User: The target is a DUF4136 domain-containing protein from a Cyclobacteriaceae bacterium.

Target sequence: MNYKYPLADEKLRSLLMLCLATLLFSCMSQTPHYNYADGNANQYFVTAFSLQYVPVKPEESSTGMYSGGEPAEIQLTQKQFNDLRQLFEKAISATSSHITDRVKMSGQVTRTTTSDTVMIILQPNAPEQIALESALKGLLGK

Starting nanobody, numbered sequentially along the chain: QVQLVESGGGLVQVGGSLRLSCVVSGSDFDFAEVGWYRQAPGKRREMVADISFLGHTDYAGSVKGRFTISRDNAKKTSYLQMNNVKPEDTGVYYCRLNSYRPYWGQGTQVTVSS

Model: Every structure and outcome here is predicted, and none is measured.

User: Where does the nanobody variant with Leu54Pro and His56Tyr stand relative to the starting design?

Model: Behind it in predicted binding, so the starting design remains the current lead. Both original CDR2 residues hydrogen-bond to target Asp83, Leu54 through its backbone. The variant has no reliable pose, but proline lacks a backbone NH and may disrupt that arrangement.

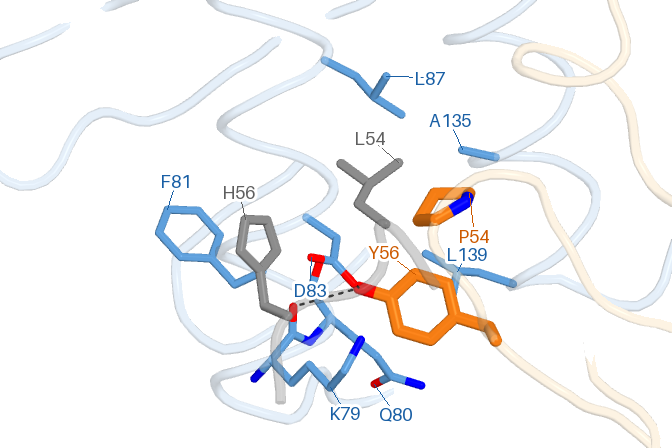
Leu54Pro and His56Tyr near target Lys79, Asp83 and Leu87, with old side chains gray, new ones orange and target residues blue. The close-ups each come from a single predicted structure, whose polar contacts are dashed; the text goes by what most predictions agree on, which may be fewer bonds.

User: What is the expected effect of Ser52His with Phe53Lys?

Model: They are expected to diminish binding. In CDR2, Ser52 hydrogen-bonds to target Asp83, while Phe53 rests against target Leu87 and Ala135. The new contacts are uncertain, though a charged lysine plausibly suits that nonpolar patch poorly.

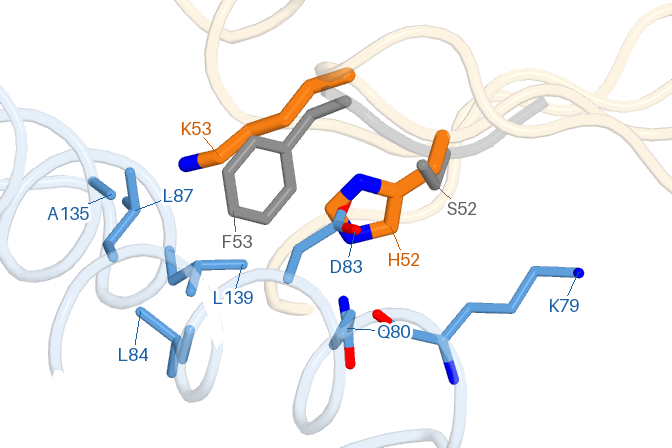
Ser52His and Phe53Lys, overlaid on the earlier pose, near target Asp83, Leu87 and Ala135.

User: Might Phe31Arg with Asp58Thr bind more poorly?

Model: Yes, poorer binding is expected. Phe31 in CDR1 covers Ser134, Ala135 and Gly138 on a target helix, while Asp58 in CDR2 only grazes target Lys79. The variant cannot be placed reliably, but those small helix residues may favor a flat, nonpolar ring.

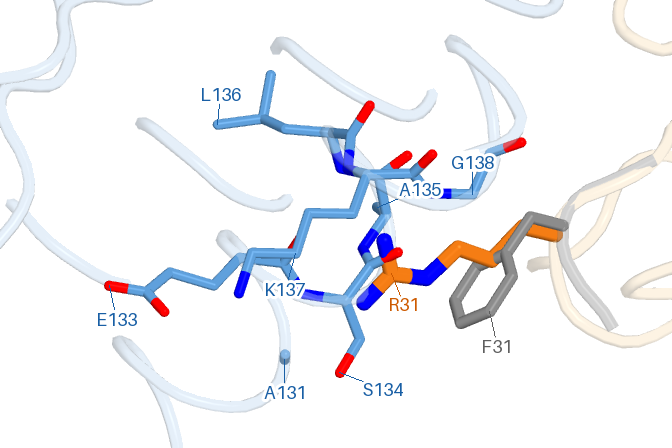
Phe31Arg, overlaid on the earlier pose, near target Ser134, Ala135 and Gly138.

User: Predict the consequence of Tyr100Arg for target engagement.

Model: Probably stronger engagement, making this the current lead. Like tyrosine, the CDR3 arginine lies against target Leu140 and Gly141, but the backbone hydrogen bond to target Leu139 disappears. These contacts do not explain the gain.

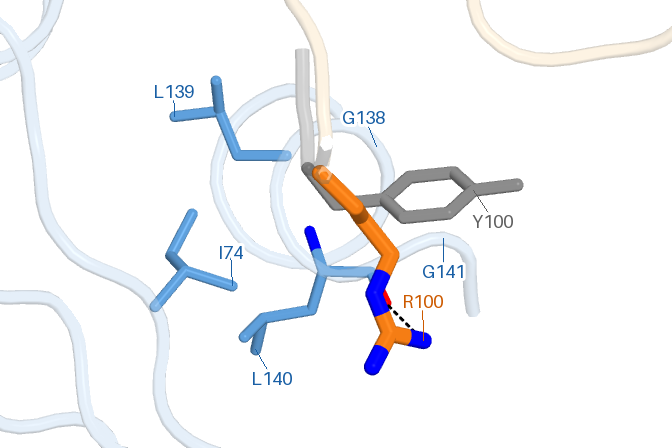
Tyr100Arg near target Ile74, Leu139, Leu140 and Gly141.

User: Do Asp28Asn and Asn98Tyr leave binding unchanged?

Model: No, predicted binding goes up greatly, and both join the current lead. In CDR3, Asn98 only brushes target Thr77 and Gln80, whereas Tyr98 settles against Thr77. Position 28 in CDR1 stays peripheral. Binder Glu33 gains contact with target Gln80, while His56 loses its bond to target Asp83 and Arg100 leaves target Gly141. The larger ring may improve packing, but neither replacement is tested alone.

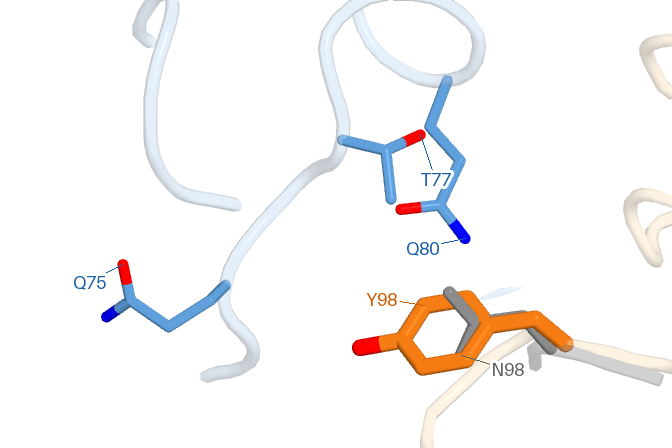
Asn98Tyr near target Gln75, Thr77 and Gln80.

User: Do Leu54Tyr and Arg100Lys reduce affinity?

Model: Yes, predicted affinity decreases sharply. In the current lead, Leu54 fits against target Asp83, Gln86 and Leu87, and Arg100 against target Ile74 and Leu140. Tyrosine may be too bulky, or lysine a poor substitute, but no dependable pose emerges to tell.

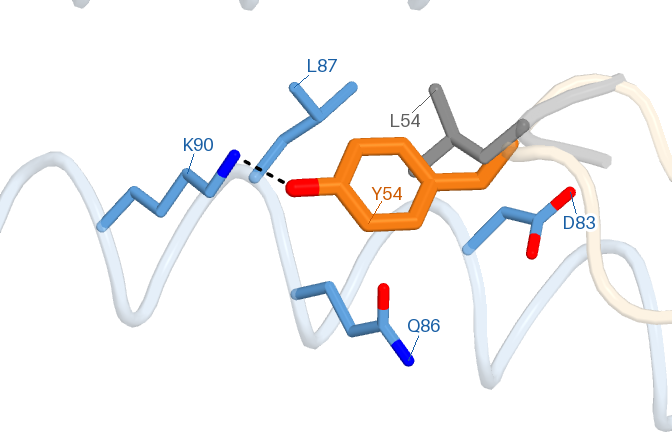
Leu54Tyr near target Asp83, Gln86, Leu87 and Lys90.

User: Where does Phe31Val with Phe53Glu stand relative to the current lead?

Model: Far behind in predicted binding. The two phenylalanines cover a largely nonpolar target surface including Leu87, Ala135, Gly138 and Leu139. The variant's placement is uncertain, but valine offers less surface, and glutamate could bring negative charge near target Asp83.

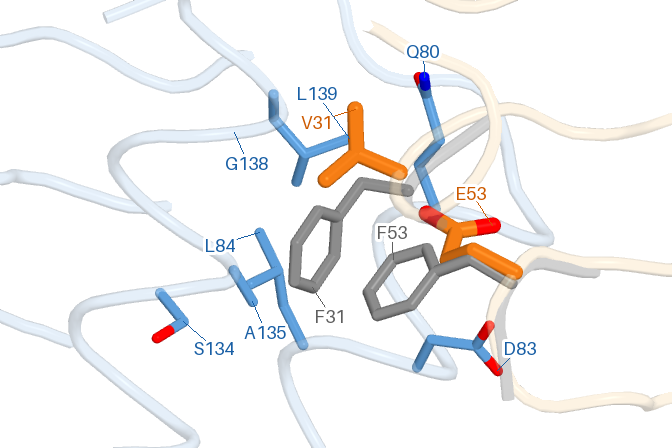
Phe31Val and Phe53Glu, overlaid on the earlier pose, near target Asp83, Ala135 and Leu139.

User: What effect is expected from Leu54Ile with Asp58Glu?

Model: They are expected to diminish binding greatly. Ile54 keeps leucine's contacts, and binder Phe53 gains one with target Leu84. In the current lead, Asp58 both lies against target Lys79 and forms a salt bridge with it; Glu58 keeps only the bridge. Such small differences hardly explain so large a loss.

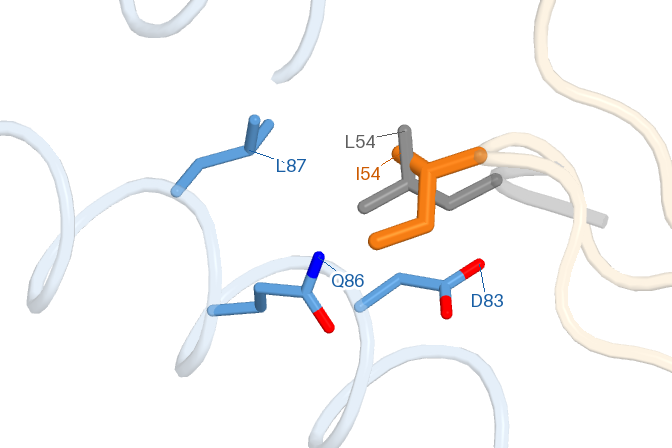
Leu54Ile near target Asp83, Gln86 and Leu87.

User: Might Phe31His with Ser52Asp bind more poorly?

Model: Yes, much poorer binding is expected. With no trustworthy pose, the reasons are inferred: histidine is more polar than the ring covering target Ala135, and aspartate could repel target Asp83, to which Ser52 hydrogen-bonds.

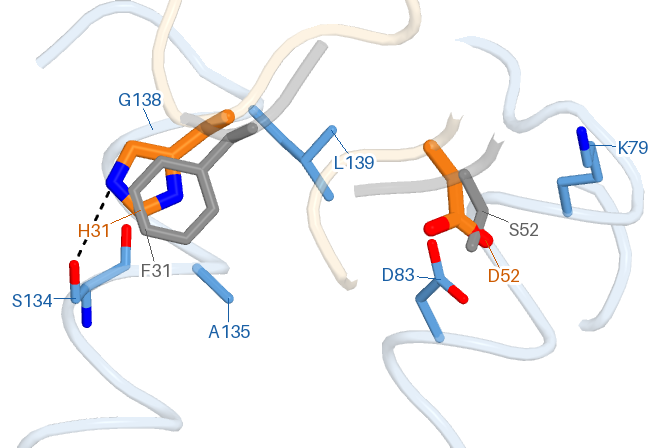
Phe31His and Ser52Asp near target Lys79, Asp83, Ala135 and Gly138.

User: Predict the consequence of Val34Leu with Ser99Ile.

Model: Probably much stronger engagement, and both enter the current lead. Ile99 in CDR3 keeps serine's backbone hydrogen bond to target Gln80 and adds nonpolar contact with target Leu139, whose backbone now also bonds to binder Arg100. Position 34 in CDR1 makes no steady target contact before or after. The added packing is a plausible cause, though Leu34 could help indirectly.

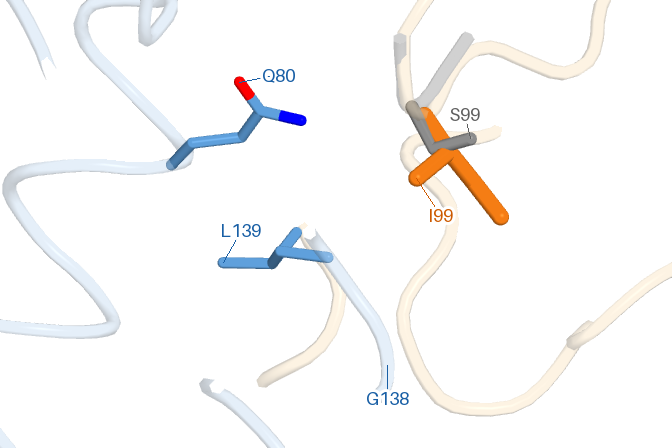
Ser99Ile near target Gln80, Gly138 and Leu139.

User: Do Glu33Asp and Ser52Tyr leave binding unchanged?

Model: No, predicted binding goes down. Glu33 in CDR1 hydrogen-bonds to target Thr77; the shorter Asp33 loses that bond and sits near the like-charged target Asp83. Tyr52 still touches target Lys79 but lacks serine's bond to Asp83. Binder Asp50 also loses its salt bridge to Lys79, and Phe53 its contact with target Leu87.

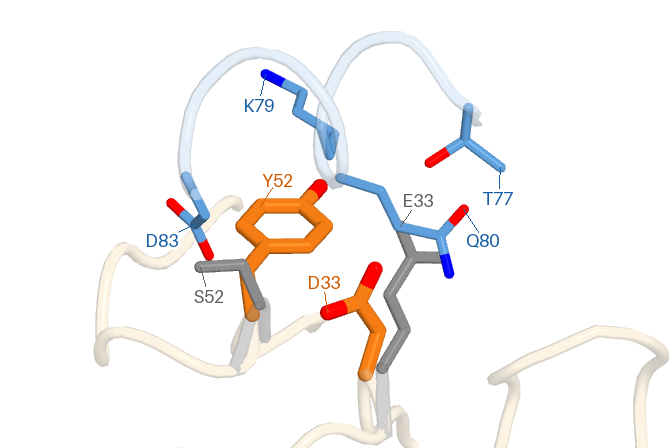
Glu33Asp and Ser52Tyr near target Thr77, Lys79, Gln80 and Asp83.

User: Do Glu33Leu and Ser52Leu reduce affinity?

Model: Yes, predicted affinity falls steeply. The new contacts are unresolved, but leucine side chains cannot reproduce the hydrogen bonds to target Thr77 and Asp83, suggesting that this region needs polar partners.

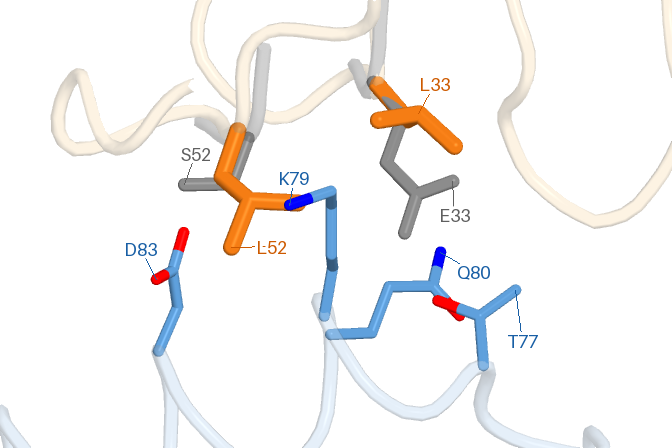
Glu33Leu and Ser52Leu, overlaid on the earlier pose, near target Thr77, Lys79 and Asp83.

User: Where does Asp50Tyr stand relative to the current lead?

Model: Far behind in predicted binding. Asp50 in CDR2 forms a salt bridge with target Lys79, which tyrosine touches but cannot pair with by charge. Binder Glu33 and Asp58 also lose their contacts with that lysine, including a second salt bridge. The acidic cluster therefore appears important.

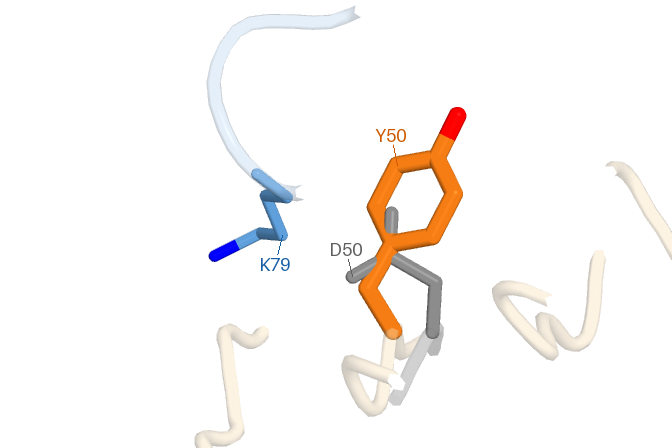
Asp50Tyr near target Lys79.

User: What is the expected effect of Phe31Tyr with Tyr98Pro?

Model: They are expected to diminish binding greatly. Tyr31 keeps phenylalanine's contacts, but Pro98 gives up target Thr77 and only skims Gln80. Binder Ile99 loses its hold on target Gln80 and Leu139, although His56 regains its bond to target Asp83. Proline may distort CDR3, but a cost from Tyr31 cannot be excluded.

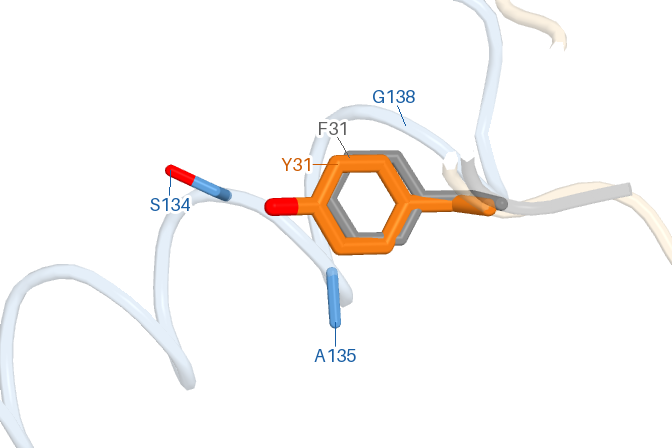
Phe31Tyr near target Ser134, Ala135 and Gly138.

User: Might Leu54Asp with Tyr98His bind more poorly?

Model: Yes, far poorer binding is expected. Asp54 keeps the backbone bond to target Asp83 but puts a like charge beside it and loses leucine's contacts with target Gln86 and Leu87. His98 scarcely reaches target Thr77, where tyrosine rests. Repulsion and lost packing may both contribute.

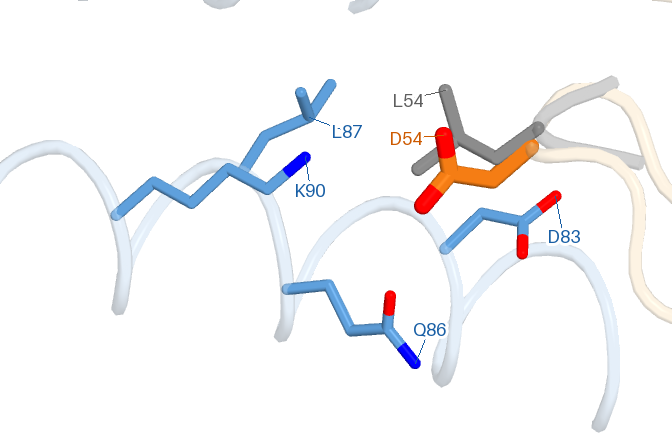
Leu54Asp near target Asp83, Gln86, Leu87 and Lys90.

User: Which design is best overall?

Model: The one carrying Asp28Asn, Val34Leu, Asn98Tyr, Ser99Ile and Tyr100Arg. It is predicted to bind far better than the start, with a confidently modelled interface.

Its sequence: QVQLVESGGGLVQVGGSLRLSCVVSGSNFDFAELGWYRQAPGKRREMVADISFLGHTDYAGSVKGRFTISRDNAKKTSYLQMNNVKPEDTGVYYCRLYIRRPYWGQGTQVTVSS

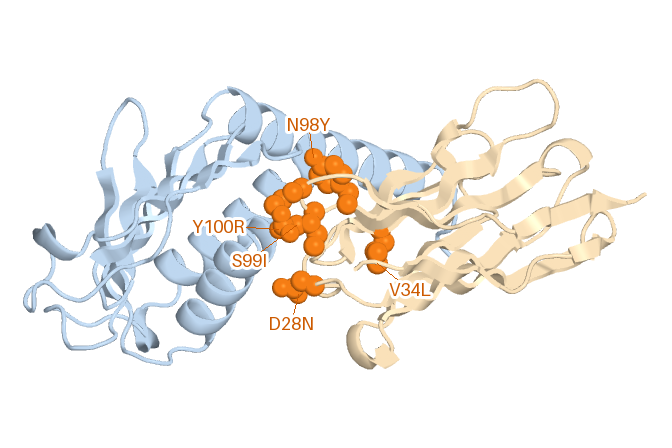
The whole final complex, with the target pale blue, the binder pale orange and side chains that differ from the start as orange spheres.

User: What does this target want from a binder?

Model: The predictions favor acidic side chains around target Lys79: binder Asp50 and Asp58 for salt bridges, and Glu33, long enough to hydrogen-bond to target Thr77. Target Asp83 is met by a small, neutral Ser52 and the backbone of binder residues 53 and 54.

They also favor nonpolar Phe31, Phe53 and Leu54 over the target helices. In CDR3, the preferred set is aromatic Tyr98 against target Thr77, aliphatic Ile99 against Leu139, and long Arg100 reaching Ile74, Leu140 and the Leu139 backbone.

They disfavor breaking the acidic cluster, adding negative charge near target Asp83, enlarging Ser52, putting charge in place of the phenylalanines, and introducing proline at binder positions 54 or 98. Only Tyr100Arg and Asp50Tyr are tested alone, so the other preferences are inferred from paired replacements.